Minibinder against a bacterial Uma2 family endonuclease: a substitution-by-substitution walkthrough

The feature that stands out at this site is a phenylalanine on one of the target's strands. Its ring is exposed to a binder, and the strand's backbone is free to pair with another strand. The target is a Uma2 family endonuclease from a bacterium, and the binder is a 64-residue minibinder. Structures and outcomes alike are computed, not measured: each effect described below rests on an interface score from a structure prediction model. Whether any of these designs really binds is unknown.

Target sequence: MPLGVSEEEFLKIAAQAEEIGLRIEIAGDLPVFEFMPSYLHNDDAIRIFETIRPGPRAIAEGCGCHRAFDVIVRFGDGSFRRPDISIFCDRPPRTREAIRLVPTAVIEILSPSSITKDTQLSPSFYLSQGVKDVFVYDSDVQTVNHVRKDARKIFRAPIALETESGCLVAFPSPEPD
Starting binder sequence: MEVIIMRIPAKELDEEVEEKIEKIIRIFADAKGKDPDDIVSVNREIIELEDGGLYIDIRFELKD

That phenylalanine is the target's F33. In the starting design, the binder's first strand (M6, R7, I8, P9) ran along the target's L30 to F35, with R7's backbone hydrogen bonded to P31 and F33. The binder's first helix added I24, I27 and F28 against the target's I13, Q16, L22 and F33. Around this greasy center sat polar contacts: binder K20 to the backbone of I20, D30 to K12, and K32 to E9 and the backbone of G4. Binder L49 and D51 met the target's T116. Each variant below was built on the current lead, meaning the best design so far.

The first variant combined K32Y, L49F, D51E and Y55H. K32, late in the helix, had a salt bridge with the target's E9 and a hydrogen bond to the backbone of G4. L49 lay against T116, D51 hydrogen bonded to T116, and Y55 grazed S113 and T116. Together, the four substitutions were predicted to be deleterious, so the start remained the current lead. Y32 only brushed P2 and V5, F49 stayed on T116, E51 moved to I115, and H55 lost touch with the target. One likely contributor is that an uncharged tyrosine cannot replace lysine's salt bridge with E9.

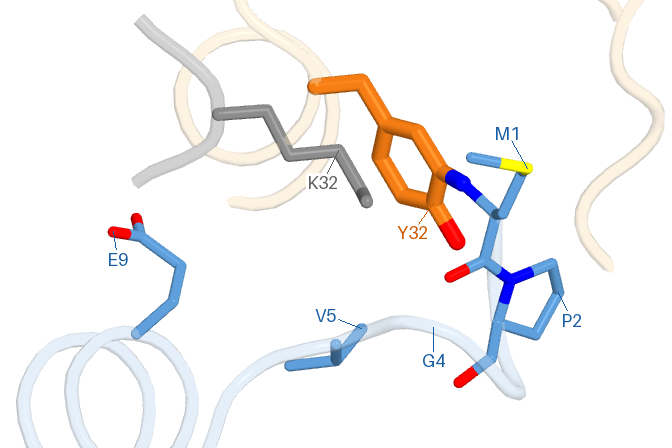
Binder K32Y beside the target's M1, P2, G4, V5 and E9, with the old side chain in gray, the new one in orange and the target's residues in blue. Here and below, any dashes link polar atoms that lie close in one sampled model; the text goes by what most predictions agree on, which may be fewer bonds.

Next came I24T with D30F, both on the helix face. I24 was buried against the target's L22 and F33, while D30 formed a salt bridge with K12. The pair was predicted to be deleterious and was not kept. T24 still reached F33 but lost L22, and F30 made only slight contact with Q16. Threonine is smaller and more polar than isoleucine, which probably suits this greasy patch less well, though the loss of D30's charge may matter as much.

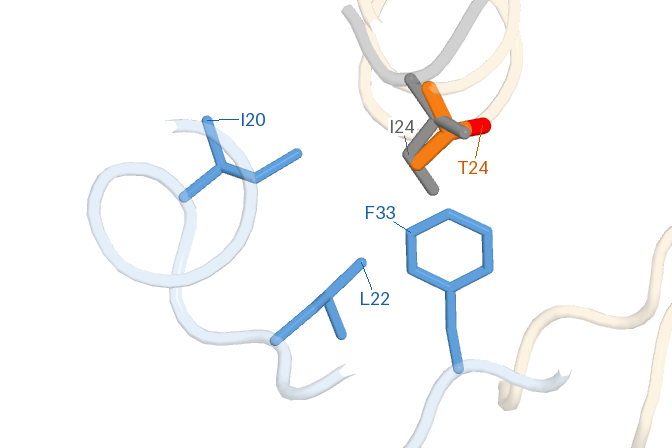
Binder I24T near the target's I20, L22 and F33.

The following variant was a single substitution, I8L, in the middle of the first strand. I8 rested on the target's F33. This change was predicted to be beneficial, and the I8L design became the current lead. L8 kept F33 and added L22. The two side chains are equally greasy but branch differently, so the gain may come from leucine's shape letting it reach both residues.

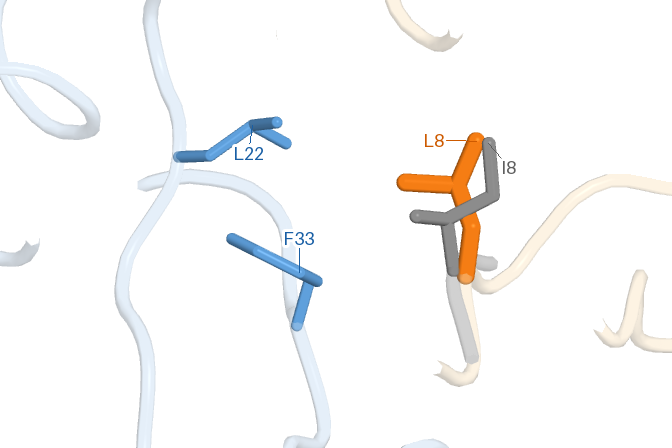
Binder I8L with the target's L22 and F33.

I4F, I5L, I27V and D30E were then tried together. I4 had no lasting contact, I5 skimmed L30 and P31, I27 sat against I13, Q16 and I20, and D30 held its salt bridge with K12. The prediction for this set was deleterious, and the lead did not change. F4 and L5 behaved much like the residues they replaced. V27 no longer reached I20, and E30 only skimmed K12 and Q16. Valine's smaller side chain could explain the lost I20 contact, but the four effects cannot be separated.

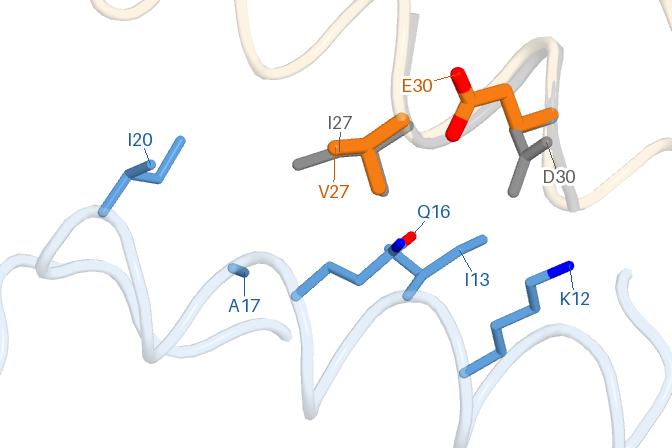
Binder I27V and D30E near the target's K12, I13, Q16, A17 and I20.

D51L was tested alone. In this lead, D51 sat in a loop and made only passing contact with the target's Q120. The substitution was predicted to be neutral, so the lead stayed as it was. L51 settled more firmly against Q120, while I24, elsewhere on the binder, lost L22. The small local gain may have been offset by that loss.

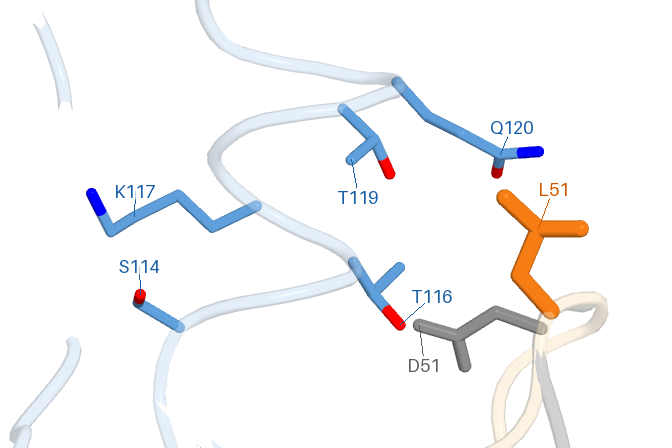
Binder D51L near the target's S114, T116, K117, T119 and Q120.

Another four-part variant carried V3A, R7D, K20P and K32E. V3 touched nothing consistently. R7 lay on L30 and paired through its backbone with P31 and F33, K20 hydrogen bonded to the backbone of I20, and K32 had its contacts with G4 and E9. This combination was predicted to be strongly deleterious and was dropped. The whole pose shifted: A3 ended up against F33, D7 moved to S114 and T116, P20 was left with weak contact to L22 and F35, and E32 had none. D7 also came close to the target's E34, and two like charges there would be expected to repel.

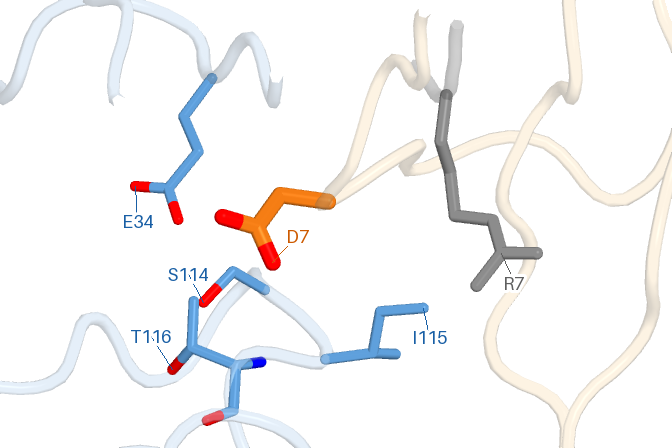
Binder R7D with the target's E34, S114, I115 and T116, the old binder laid onto the new pose.

P9I and V40E came next. P9, on the first strand, touched the target's F33, E34 and F35, while V40 was in a loop away from the target. A strongly beneficial effect was predicted, and both substitutions were carried into the new current lead. I9 rested on V32 and S113, and its backbone hydrogen bonded to F33. E40 still touched nothing. Proline is poorly suited to backbone pairing within a strand and isoleucine is well suited to it, so P9I is the likelier source of the gain, although V40E was never tested apart from it.

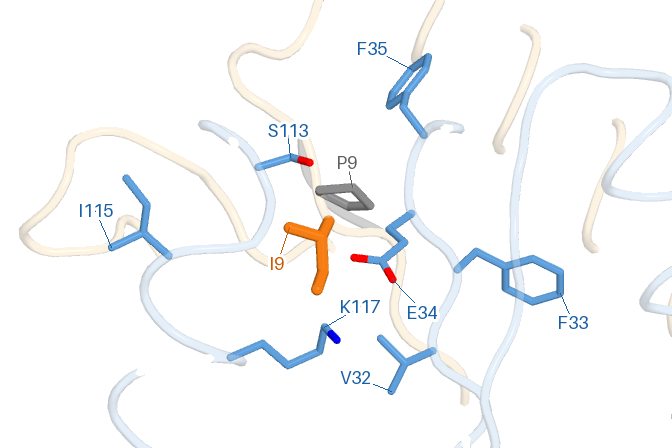
Binder P9I with the target's V32, F33, E34, F35, S113, I115 and K117.

I4V and D51Q followed. I4 just met L3, and in this lead D51 sat against I115 and hydrogen bonded to both the side chain and the backbone of T116. The outcome was predicted to be neutral, and neither substitution was kept. V4 did what I4 had done, and Q51 kept I115 but lost both hydrogen bonds to T116. D30 gained a hydrogen bond to Q16, which may have made up part of the difference.

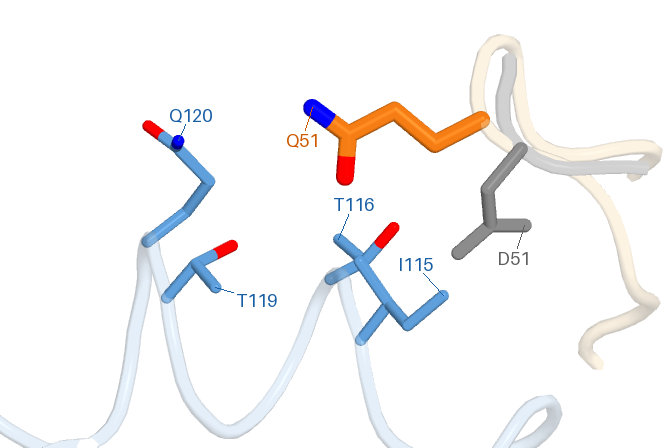
Binder D51Q near the target's I115, T116, T119 and Q120.

The next variant joined I9V, A10S, I27S and F28Y. I9 had the V32 and S113 contacts and the backbone pairing with F33, A10 lightly touched F35, I27 sat on I13, Q16 and I20, and F28 on L3, I13 and P31. The set was predicted to be strongly deleterious, and the lead was unchanged. The model no longer placed the binder with confidence, so there are no new contacts to interpret. I27S puts a small polar group where a greasy one had been, a plausible contributor among four.

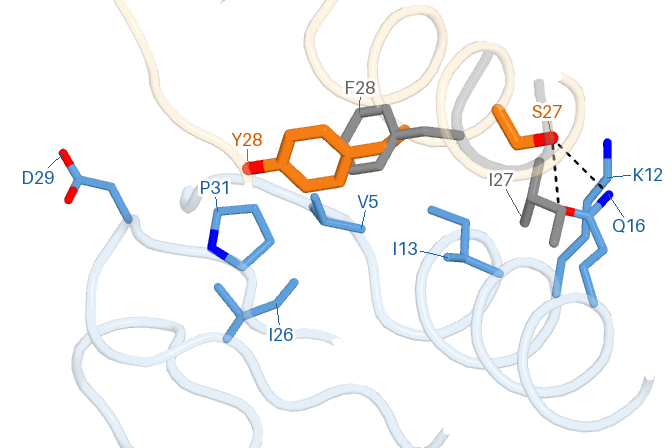
Binder I27S and F28Y near the target's V5, K12, I13, Q16, I26, D29 and P31.

M6R and I9V were then paired on the first strand. M6 covered the target's P31 and F33, and I9 had the contacts just described. The prediction was strongly deleterious, and both were discarded. The pose shifted: R6 took over the L30 contact and the backbone pairing with P31 and F33 that had belonged to R7, I5 moved onto P31 and F33, and V9 lost its hold on the target. A long, charged arginine probably fits poorly where methionine had covered a greasy surface.

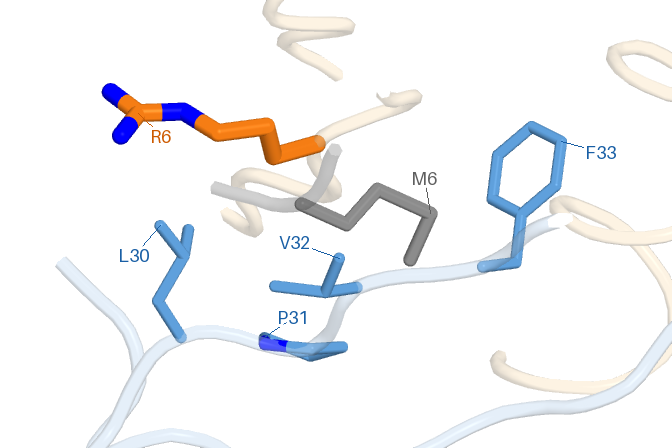
Binder M6R with the target's L30, P31, V32 and F33.

K11E, F28M, A31N and D51L were combined next. K11 touched P112, F28 lay on L3, I13 and P31, A31 on I13, and D51 had its I115 and T116 contacts. This set was predicted to be beneficial, and all four substitutions entered the new current lead. E11 reached P112 and S113, M28 touched I13, P31 and F33, N31 stayed on I13, and L51 covered I115 and Q120. The gain came despite losing D51's hydrogen bonds, perhaps because greasy contacts at 28 and 51 compensated. No single substitution can be credited, and D51L alone had been neutral in an earlier lead.

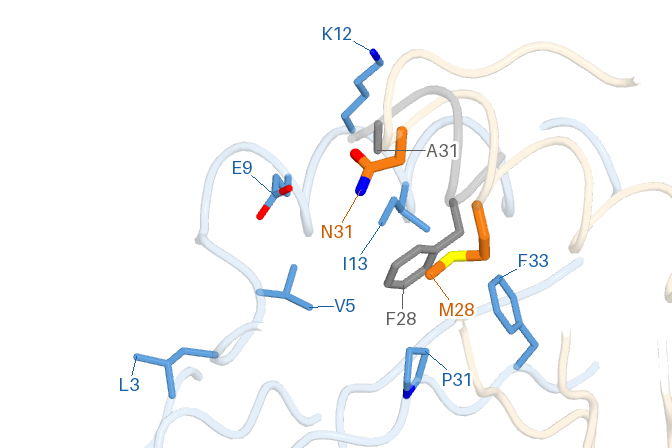
Binder F28M and A31N near the target's L3, V5, E9, K12, I13, P31 and F33.

E2V was a lone substitution near the binder's start, where E2 had no lasting contact with the target. It was predicted to be neutral and was not adopted. V2 had no lasting contact either, which fits the lack of effect.

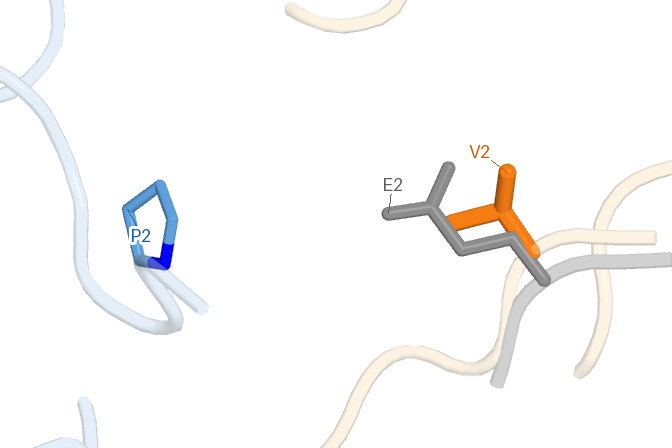
Binder E2V near the target's P2.

I5Y, I9H, I27H and M28L were tried as a group. I5 sat on L30, I9 on V32, S113 and K117 with its backbone paired to F33, I27 on Q16 and I20, and M28 on I13, P31 and F33. The group was predicted to be strongly deleterious, leaving the lead in place. No trustworthy pose came back. Two histidines replacing isoleucines would bring polarity into greasy contacts, which may be part of the reason.

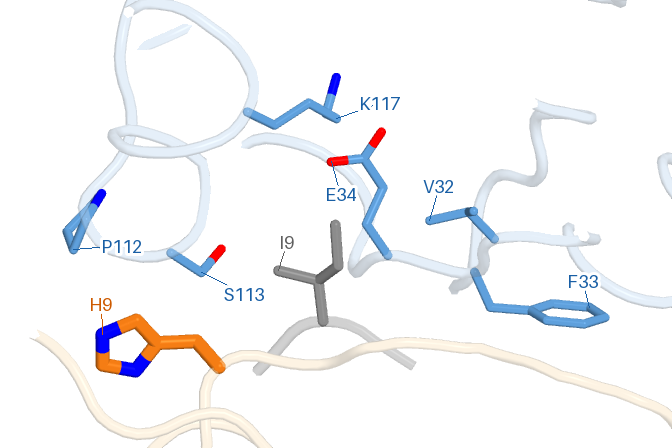
Binder I9H laid onto the earlier design's pose, with the target's V32, F33, E34, P112, S113 and K117.

E11F and K20E came as a pair. E11 touched P112 and S113, while K20 hydrogen bonded to the backbone of I20 and lay along L22 and F35. A strongly deleterious effect was predicted, and the lead held. The binding pose was again uncertain. K20E reverses the charge and shortens the side chain, so K20's contacts were probably hard to reproduce, but E11F may share the blame.

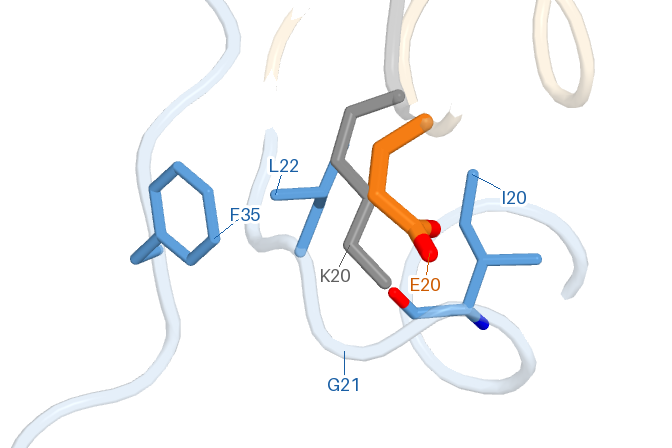
Binder K20E laid onto the earlier design's pose, with the target's I20, G21, L22 and F35.

Another variant held E11K, E16S, I27R and N31D. E11 was on P112 and S113, E16 on F35, I27 on Q16 and I20, and N31 on I13. Predicted to be strongly deleterious, the set was rejected, and the model again gave no dependable placement. I27R would put a positive charge against the target's greasy I20, a reasonable suspect. Lysine at 11 had been present in earlier leads, so it seems a less likely cause.

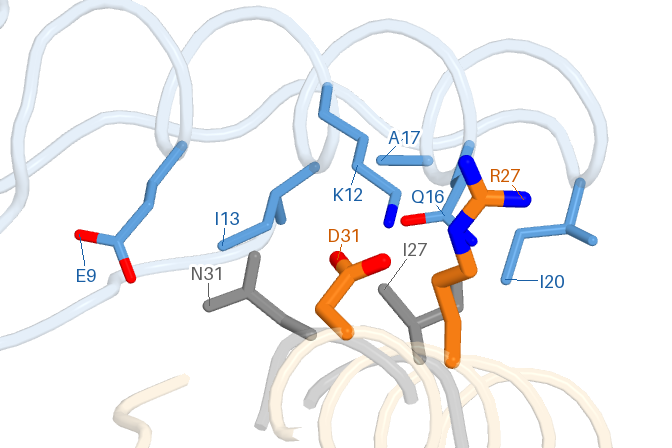
Binder I27R and N31D laid onto the earlier design's pose, with the target's E9, K12, I13, Q16, A17 and I20.

I9T, A10Q, N31R and L51Y were also combined. I9 held V32, S113, K117 and the backbone pairing with F33, A10 lightly touched F35 and S113, N31 lay on I13, and L51 on I115 and Q120. The combination was predicted to be strongly deleterious and was set aside, with no reliable pose to examine. I9T swaps a greasy side chain for a smaller, more polar one, which may have weakened the strand contact, but the other three changes cloud the picture.

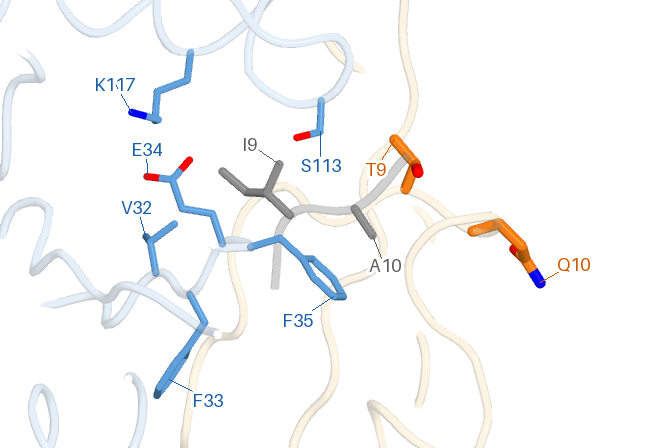
Binder I9T and A10Q laid onto the earlier design's pose, with the target's V32, F33, E34, F35, S113 and K117.

The best design overall was therefore the lead carrying I8L, P9I, K11E, F28M, A31N, V40E and D51L, predicted to be strongly beneficial relative to the start.

Final binder sequence: MEVIIMRLIAEELDEEVEEKIEKIIRIMADNKGKDPDDIESVNREIIELELGGLYIDIRFELKD

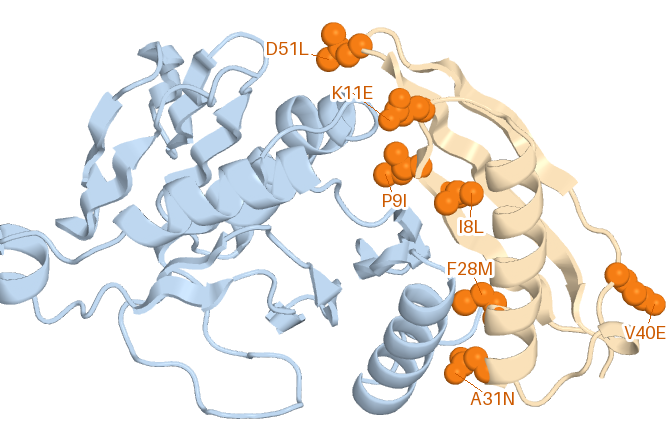
The whole final complex, with the target in pale blue, the binder in pale orange and the side chains that differ from the start as orange spheres.

What does this target want from a binder? The predictions favor a first strand that pairs with the target's P31 to F33 and presents greasy side chains: M6 on F33, L8 on L22 and F33, and I9 on V32 and S113. L8 has the cleanest support because it was tested alone. At position 9, isoleucine came in with a large gain, while valine, histidine and threonine appeared only in failed combinations, so the preference is likely but not isolated. R7 contributes backbone pairing, and an acidic residue there risks repulsion from E34.

On the helix, the predictions favor keeping I24 and I27 greasy against F33, Q16 and I20. Every change tried at either position came in a deleterious set, including the mild I27V. Methionine at 28 worked in the final design, and K20 is best left as lysine, since proline and glutamate both appeared in strongly deleterious sets. Position 51 is more forgiving: aspartate, glutamine and leucine were all tolerated, with leucine in the final design. Positions without target contact, such as E2, offer little to gain. Above all, the predictions advise against putting charged or strongly polar side chains into the greasy center around F33 and I20, and against changing several contact residues at once, which hides the cause of any failure.